The surface the binder covers is a mixed one. Several helices of the target present greasy side chains, with lysines, arginines and glutamates set among them, while strand edges and loops complete the site. A partner must bury the greasy parts and answer the charges. The target is a signal-transduction protein from the archaeon Caldiarchaeum subterraneum, and the sequence shown may be only one domain of it. Every structure here is computed, and every change in binding is a model's prediction, not a laboratory measurement.

Target sequence: MYYVGLLGVKVSEIMSRRVVTAKGDEKLSDIAEKMIQSKVSSVVVVSDGKVAGIVTEKDFVKFFALRVDYDSKISDYMTREVIVVREDASLNEAKNIMVSNNIRHLPVVDRNNNLVGMITVRDIVESVETLV

The binder is a minibinder of 82 residues, built around two helices with an acidic tail.

Starting binder sequence: DDDDLKEAFEFFEKRYEELLEEAEKAGKELEKNPDNPKLRKIFYKIVIKIIAVAFVLHFRSLFDDDFDDDDDDDDDDFFDDQ

Structure prediction before any mutation:
Amino acid sequence: MYYVGLLGVKVSEIMSRRVVTAKGDEKLSDIAEKMIQSKVSSVVVVSDGKVAGIVTEKDFVKFFALRVDYDSKISDYMTREVIVVREDASLNEAKNIMVSNNIRHLPVVDRNNNLVGMITVRDIVESVETLV
Amino acid sequence: DDDDLKEAFEFFEKRYEELLEEAEKAGKELEKNPDNPKLRKIFYKIVIKIIAVAFVLHFRSLFDDDFDDDDDDDDDDFFDDQ
């Protein structure tokens, strides 16, 4: 067991509770603007409080290359199979998910699959940096 | 923001090496006086920090510069999808 000091830390203790979100009917251009203004590299798309999709800066590079109409709805282009973690999961489980799936941002859900937060590599790095 | 995290990983890499040296020194002192609770506390604090730094360093590979590598394929970076 490598992480004695981190064993009891849950995702809910580290996560950001203010998640940048969008609804499925929002335009790609409005979401890109929201990402710029909020200084985030991803936006979670929600429907009735639940995670419906995700879109990233890299997706927008692809949209540009493919000449996607930026008045299109995000629900037509978002990633629908979103990898998530439960808020009561361990920090180690979140790390394993992020590393094994090569992702930096992990939406956090409750037991009913409602979006409750976002945990990021930055959140984890900043939490540990103060201890060492 | 990615630049800040790369700087943080450089800090953690250097800190890891420093902590290993500290642990070696503290471990040698503890071997001389194994029942000393002050020495044990010092050693355990260093080990806990090593474990925390090692945990963070698992994330380092997520920040390889695929763009800078002129990569061949890719795919690139599906991890930016989330």

In the starting model, the binder's second helix lays Phe55 and Phe59 over target residues that include Lys95 and Ile124. Its first helix sets Phe12 against the target's Val128, Glu129 and Val132. Near the start of the chain, the binder's Asp2 forms a salt bridge with the target's Arg104. In the tail, Asp77 pairs with the target's Lys58, and Gln82 lies among Ile54, Val82, Ile83 and Ile103. This is the first working design.

## Leu5 to methionine

In this model, methionine in place of Leu5 appears to leave the binder better at binding the target. Leu5, on the first helix, rests against the target's Arg122 and Val125. Met5 keeps both contacts and adds Val121. Methionine is long, flexible and apolar, which may help it follow this patch. The mutation joins the working design.

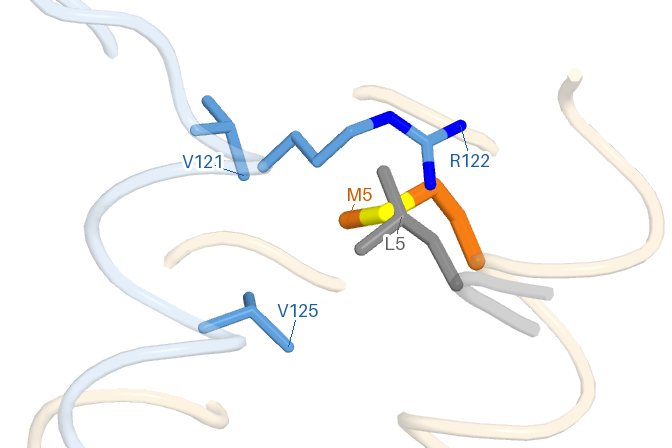
The binder's Leu5 (gray) and its replacement methionine (orange), with the target's Val121, Arg122 and Val125 in blue. Throughout, dashed lines are the polar contacts of just the one model drawn; a bond that most other predictions lack is treated as absent in the text.

## Leu62 to phenylalanine

A change is made to the binder: phenylalanine in place of Leu62, on the second helix. The predicted outcome for binding is a steep decline. Leu62 touches the target's Asn102 and Arg104, and its backbone hydrogen-bonds to Arg104. Phe62 keeps all this and also reaches Val99, Ile103 and Val121. Elsewhere, Met5 loses Val121 and Asp81 loses Lys58, while Phe11 gains Val132. The contact list alone does not explain so large a drop; the ring's extra bulk may fit poorly here. Leu62 stays.

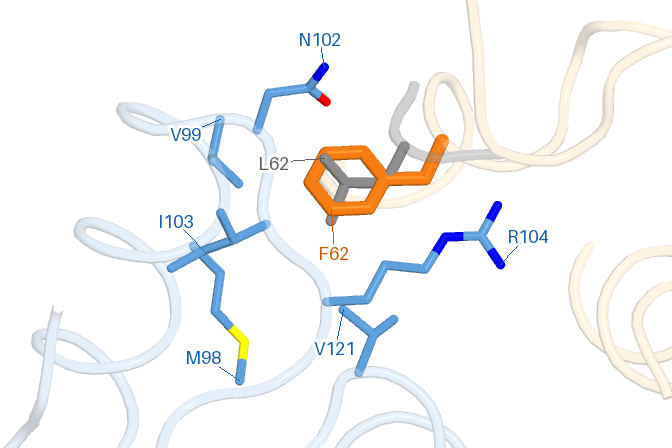
Phenylalanine in place of the binder's Leu62, with the target's Met98, Val99, Asn102, Ile103, Arg104 and Val121.

## Met5, Ala52 and Phe59 together

Tryptophan in place of Met5, methionine in place of Ala52, tryptophan in place of Phe59: by prediction, a much worse binder. Before the change, Met5 lies on Val121, Arg122 and Val125 of the target, Ala52 only brushes Leu6, Val128 and Val132, and Phe59 covers Lys95, Met98, Val99, Val121 and Ile124. The model cannot settle the variant reliably on the target, so its new contacts cannot be read. All three mutations enlarge a side chain, and crowding is a possible cause, but the blame cannot be divided among them. The working design is unchanged.

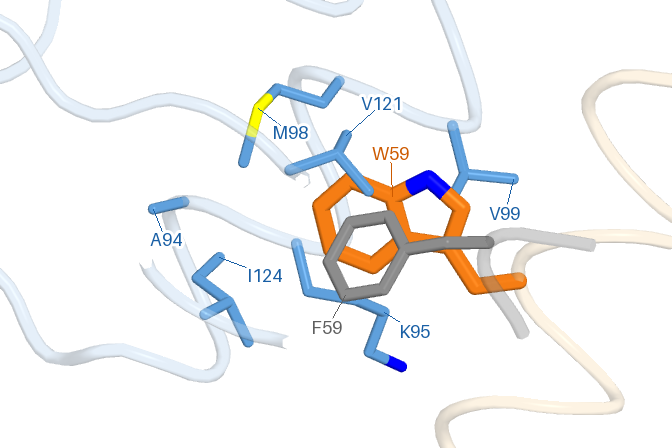
Tryptophan in place of the binder's Phe59, laid onto the earlier design's pose, with the target's Ala94, Lys95, Met98, Val99, Val121 and Ile124.

## Val53, Asp77 and Asp81 together

Of the two, the working design and the variant with tyrosine in place of Val53, alanine in place of Asp77 and valine in place of Asp81, the better predicted binder is the working design, by a wide margin. Val53 sits on the second helix against the target's Val132. In the tail, Asp81 lies on Lys58, while Asp77 has no lasting contact in the current model. The variant's placement is too uncertain to show what replaces these contacts. Two acidic groups near a lysine are gone and a small apolar residue has become a larger, partly polar one; either could matter. None of the three is kept.

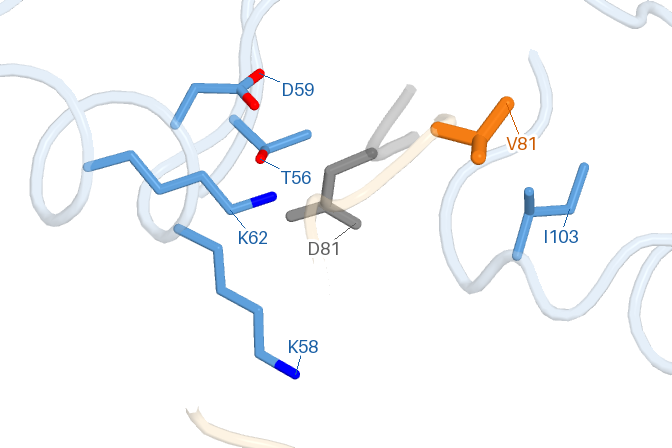
Valine in place of the binder's Asp81, with the target's Thr56, Lys58, Asp59, Lys62 and Ile103.

## Phe11, Ala52 and Phe63 together

So, the variant with tyrosine in place of Phe11, tyrosine in place of Ala52 and methionine in place of Phe63 versus the working design: the variant is predicted to bind far more weakly. Phe11 leans on the target's Glu129, Ala52 grazes Leu6, Val128 and Val132, and Phe63 rests on Arg104 and Val121. With no dependable pose for the variant, the fate of these contacts is unknown. The exchange of tiny Ala52 for a large ring may be costly, but nothing here isolates it. The working design stands.

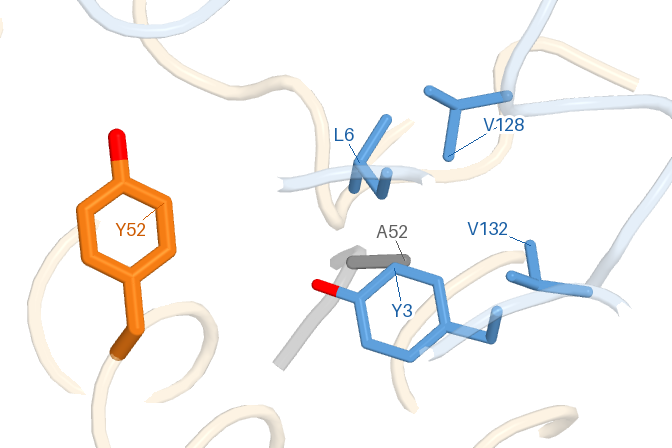
Tyrosine in place of the binder's Ala52, laid onto the earlier design's pose, with the target's Tyr3, Leu6, Val128 and Val132.

## Phe12 to tryptophan

In this model, tryptophan in place of Phe12 appears to leave the binder far worse at binding the target. Phe12, on the first helix, covers the target's Val125, Val128, Glu129 and Val132. Tryptophan is also aromatic but larger, and the model finds no trustworthy position for the variant. The likeliest reading is that this site has little room beyond a phenylalanine ring. Phe12 remains.

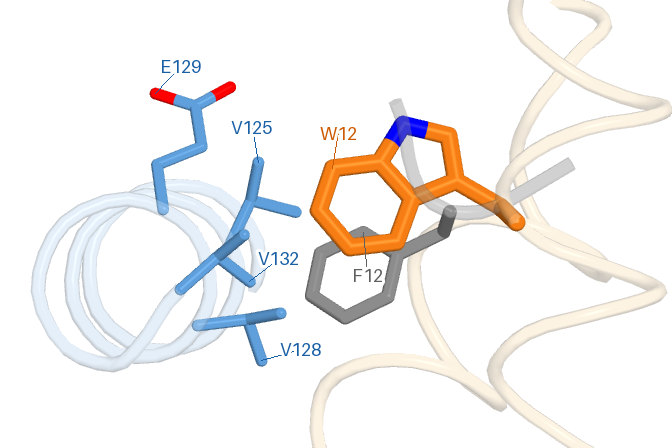
Tryptophan in place of the binder's Phe12, with the target's Val125, Val128, Glu129 and Val132.

## Gln82 to glycine

A change is made to the binder: glycine in place of Gln82, the last residue of the tail. The predicted outcome for binding is no real change. Gln82 packs among the target's Ile54, Val82, Ile83 and Ile103, and its side chain hydrogen-bonds to the backbone of Ile83. Gly82 has no side chain and no lasting contact. The pose shifts, and Asp81 leaves Lys58. These tail contacts may therefore add little to the predicted binding. Gln82 is retained.

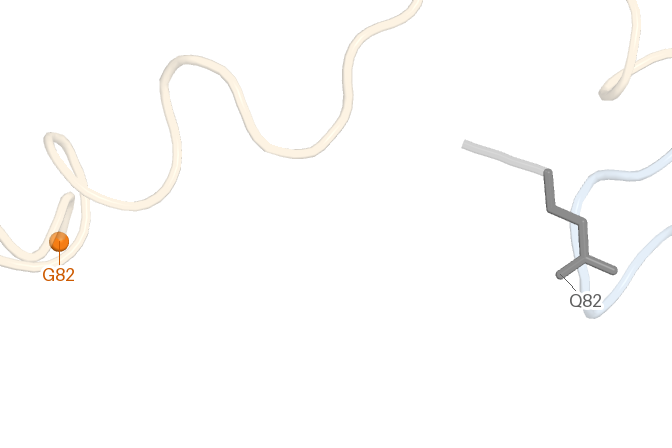
Glycine in place of the binder's Gln82, with the old binder laid onto the new pose; no target residue is close enough to be drawn.

## Lys49 to glutamine

Glutamine in place of Lys49: a much worse binder, according to the model. Lys49 is on the second helix, with its side chain against the target's Val132. Glutamine is shorter and has no charge, and the variant finds no dependable pose. A single contact with a valine does not explain so large a loss, though the missing length or charge may contribute. Lys49 stays.

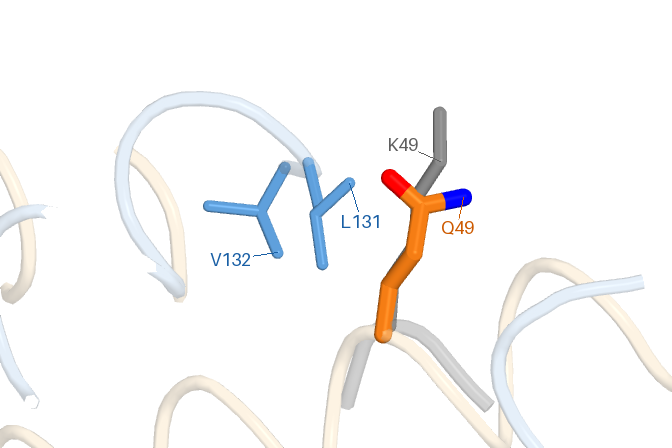
Glutamine in place of the binder's Lys49, laid onto the earlier design's pose, with the target's Leu131 and Val132.

## Phe59 to leucine

Of the two, the working design and the variant with leucine in place of Phe59, the better predicted binder is neither. Phe59 covers the target's Lys95, Met98, Val99, Val121 and Ile124. Leu59 keeps Lys95, Val121 and Ile124. Around it, Leu62 turns from Arg104 to Met98, and His58 gains a hydrogen bond to Lys95, while the tail loses contacts with Lys58 and Val82. A smaller apolar side chain seems able to serve here. With no gain, Phe59 is kept.

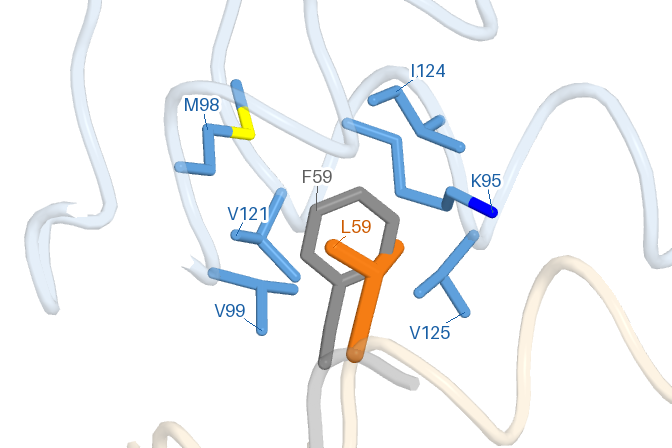
Leucine in place of the binder's Phe59, with the target's Lys95, Met98, Val99, Val121, Ile124 and Val125.

## Phe59 to tyrosine

So, the variant with tyrosine in place of Phe59 versus the working design: the variant is predicted to bind far more weakly. Tyrosine keeps the aromatic ring but adds a polar hydroxyl, on a site made mostly of apolar target side chains. The model no longer places the binder with confidence. Since leucine is tolerated at this position, the added polar group is a plausible culprit. Phe59 stays.

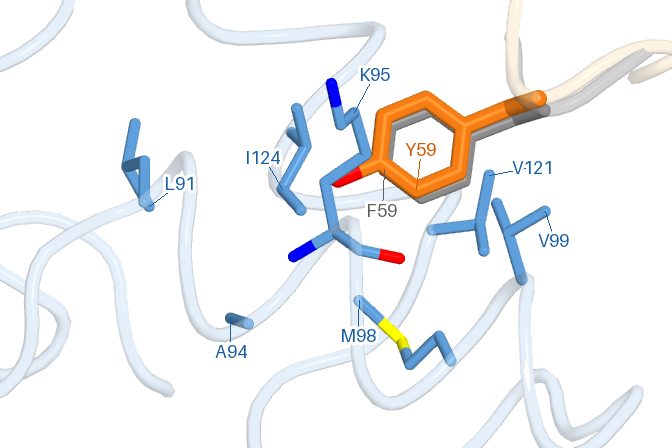
Tyrosine in place of the binder's Phe59, with the target's Leu91, Ala94, Lys95, Met98, Val99, Val121 and Ile124.

## Ala8 to lysine

In this model, lysine in place of Ala8 appears to leave the binder better at binding the target. Ala8, on the first helix, only skims the target's Val125. Lys8 lies properly against Val125 and forms a salt bridge with Glu129. Nearby, Asp4 gains a salt bridge with Arg122 and Val56 gains Val125, while Leu62 loses Arg104. The new pairing of opposite charges probably helps. Lys8 enters the working design.

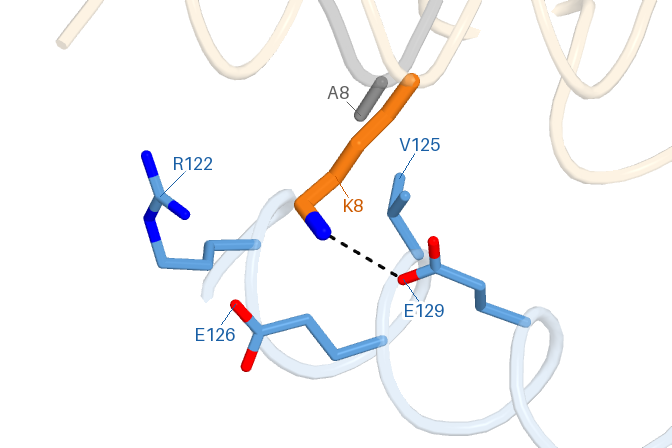
Lysine in place of the binder's Ala8, with the target's Arg122, Val125, Glu126 and Glu129.

## Ile48 to glutamate

A change is made to the binder: glutamate in place of Ile48, on the second helix. The predicted outcome for binding is no real change. Ile48 barely meets the target's Tyr3 and Gly5; Glu48 packs more fully on Tyr3. The swap of a greasy side chain for a charged one matters little, perhaps because the position is only lightly engaged. Ile48 is retained.

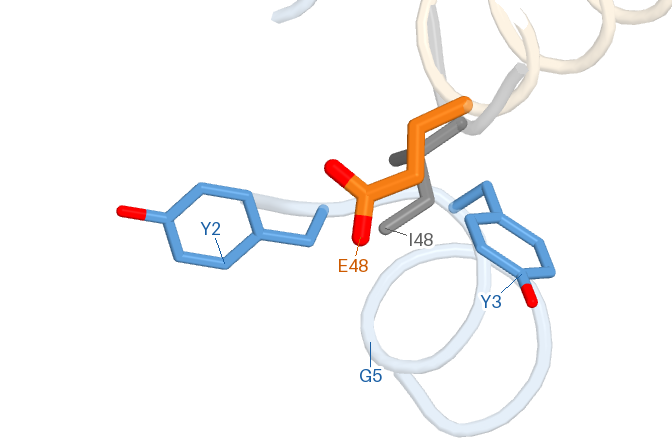
Glutamate in place of the binder's Ile48, with the target's Tyr2, Tyr3 and Gly5.

## Asp1, Phe78 and Gln82 together

Glycine in place of Asp1, tryptophan in place of Phe78, tyrosine in place of Gln82: no predicted change in binding. Asp1 hardly reaches the target's Arg122, whereas the backbone of Gly1 hydrogen-bonds to it. Phe78 grazes Val61, and Trp78 makes no lasting contact. Tyr82 loses the places Gln82 held beside Val82, Ile83 and Ile103. Both chain ends seem tolerant, although opposing effects could cancel. The working design carries on as before.

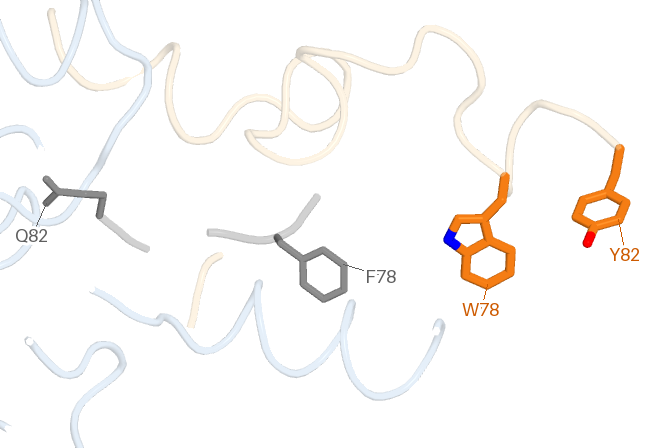
Tyrosine in place of the binder's Gln82 and tryptophan in place of Phe78, with the old binder laid onto the new pose; no target residue is close enough to be drawn.

## Ile48 to leucine

Of the two, the working design and the variant with leucine in place of Ile48, the better predicted binder is neither. Leu48 packs on the target's Tyr3 and Val4, where Ile48 only brushes Tyr3 and Gly5. Both are apolar and equal in size, so a small effect is unsurprising. Ile48 stays.

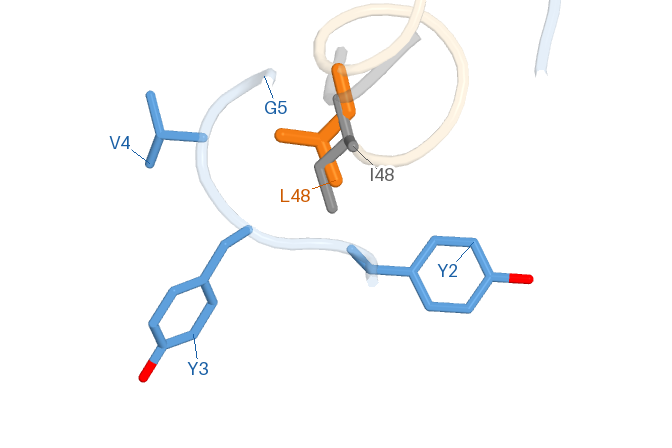
Leucine in place of the binder's Ile48, with the target's Tyr2, Tyr3, Val4 and Gly5.

## Asp80 to glutamine

So, the variant with glutamine in place of Asp80 versus the working design: the two are predicted to bind about equally. Asp80, in the tail, has no lasting contact. Gln80 lightly touches the target's Thr56 and Asp59, and the neighboring Gln82 gains backbone hydrogen bonding to His105. Such slight contacts may be too weak to register. Asp80 remains.

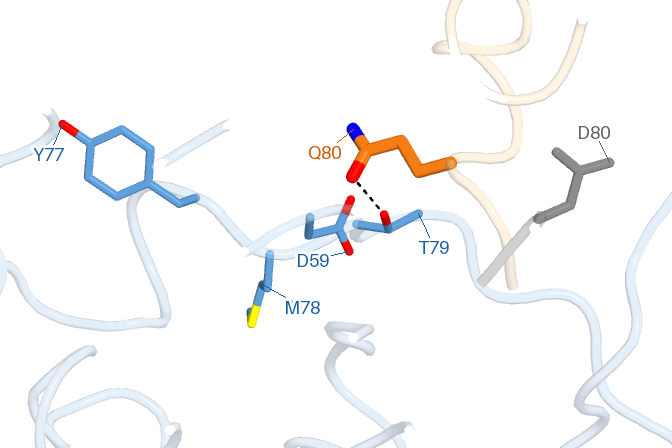
Glutamine in place of the binder's Asp80, with the old binder laid onto the new pose, and the target's Asp59, Tyr77, Met78 and Thr79.

## His58, Asp81 and Gln82 together

In this model, glutamate in place of His58, histidine in place of Asp81 and isoleucine in place of Gln82 appear to leave the binder no better or worse at binding the target. His58 packs on the target's Lys95; Glu58 does so too and adds a salt bridge. In the tail, His81 and Ile82 make no lasting contact, so Gln82's hold on Ile83 and its neighbors is lost. The pose shifts, and Leu62 regains Arg104. The new salt bridge may offset losses in the tail, but the mutations cannot be separated. None is adopted.

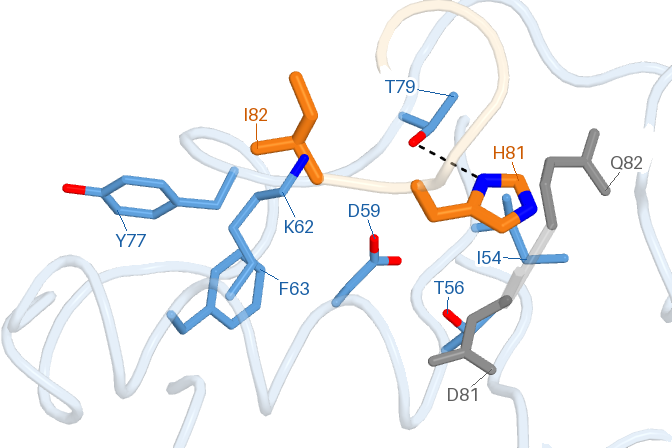
Isoleucine in place of the binder's Gln82 and histidine in place of Asp81, with the old binder laid onto the new pose, and the target's Ile54, Thr56, Asp59, Lys62, Phe63, Tyr77 and Thr79.

## Ile51, Leu62 and Phe63 together

A change is made to the binder: alanine in place of Ile51, histidine in place of Leu62 and leucine in place of Phe63. The predicted outcome for binding is a steep decline. Ala51 gains the target's Tyr3, and Leu63 keeps Arg104 and Val121 while adding Asn102. His62, however, exchanges Asn102 for Val99 and loses the backbone hydrogen bond to Arg104. The pose shifts and Asp2 gives up its salt bridge with Arg104, despite new contacts from Lys8, Phe11 and Phe67. The loosened hold on Arg104 fits the decline, though no single mutation can be blamed. The working design is unchanged.

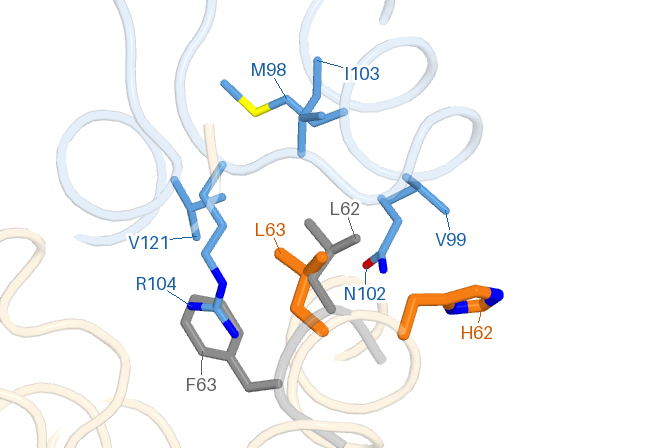
Histidine in place of the binder's Leu62 and leucine in place of Phe63, with the target's Met98, Val99, Asn102, Ile103, Arg104 and Val121.

## Phe55, Phe63 and Asp80 together

Methionine in place of Phe55, tyrosine in place of Phe63, glycine in place of Asp80: a better binder, by prediction. Phe55 lies on the target's Leu6, Leu91, Asn92, Lys95 and Ile124; Met55 keeps only Leu91, Asn92 and Lys95. Tyr63 holds the same Arg104 and Val121 as Phe63, and Gly80 just grazes Ile103. Meanwhile Ile48 and Ile51 reach Leu7, Ala52 reaches Leu6, and Phe9 leaves Val125. The slimmer Met55 may let the helix sit closer, but the credit belongs to the three as a set. All three enter the working design.

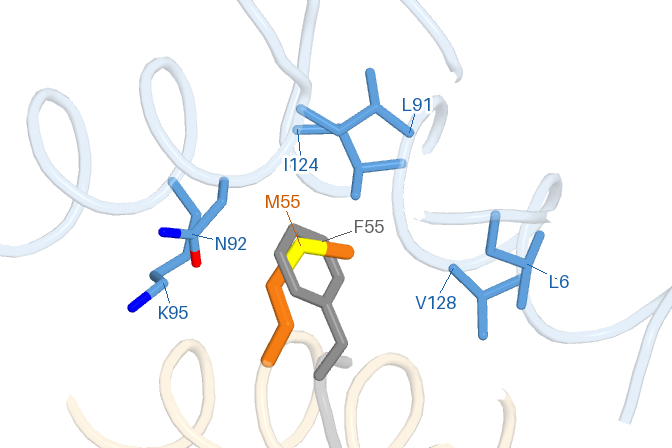
Methionine in place of the binder's Phe55, with the target's Leu6, Leu91, Asn92, Lys95, Ile124 and Val128.

## Gly80 to valine

Of the two, the working design and the variant with valine in place of Gly80, the better predicted binder is neither. Gly80 barely meets the target's Ile103, and Val80 makes no lasting contact at all. With so little at stake in either form, an even result is reasonable. Gly80 is kept.

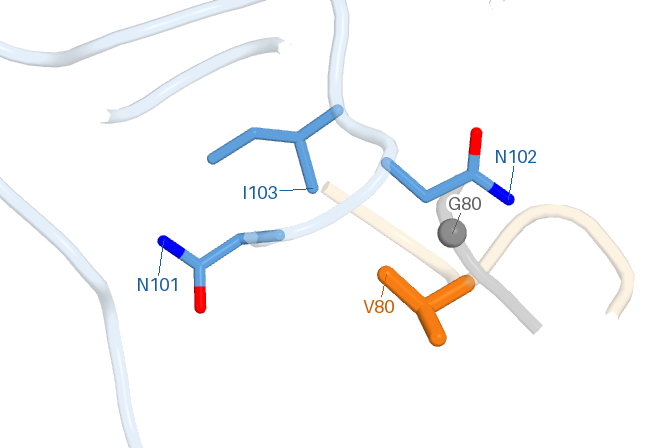
Valine in place of the binder's Gly80, with the target's Asn101, Asn102 and Ile103.

## The final design

The best design overall carries Met5, Lys8, Met55, Tyr63 and Gly80, and is predicted to bind far better than the starting one. Its modelled pose is confident.

Final binder sequence: DDDDMKEKFEFFEKRYEELLEEAEKAGKELEKNPDNPKLRKIFYKIVIKIIAVAMVLHFRSLYDDDFDDDDDDDDDDFFGDQ

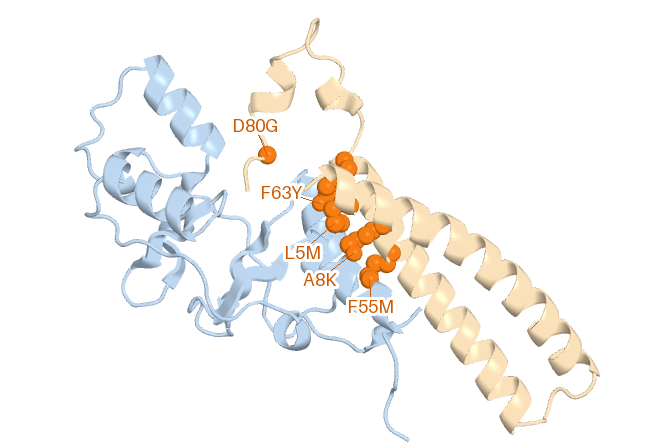
The whole final complex, target in pale blue and binder in pale orange, with the side chains that differ from the start shown as orange spheres.

## What this target wants from a binder

The predictions favor a greasy core with well-placed charges around it. At position 59, facing the target's Lys95, Val121 and Ile124, the side chain should be apolar: phenylalanine and leucine serve equally, while tyrosine does badly. Position 12, against Val125, Val128 and Val132, favors phenylalanine over the larger tryptophan. Position 62, beside Asn102 and Arg104, favors leucine over phenylalanine, and histidine appears there only in a failed set. Position 5 suits a flexible apolar methionine.

Charge matters as well. Lysine at position 8 answers the target's Glu129, and lysine at position 49 should be kept, though its contacts do not say why. Acidic residues at positions 2 and 4 pair with Arg104 and Arg122 in the final model, but neither was tested by mutation.

Some lessons stay tentative. Methionine at 55 and tyrosine at 63 arrive together with glycine at 80, so their separate worth is unknown. Larger residues at position 52 appear only in failed sets, which makes caution sensible there. Positions 48, 80 and 82 tolerate varied side chains with little predicted effect, so they are poor places to seek large gains. Above all, the predictions warn against added bulk at the packed positions 12 and 62, and against counting contacts as if more were always better.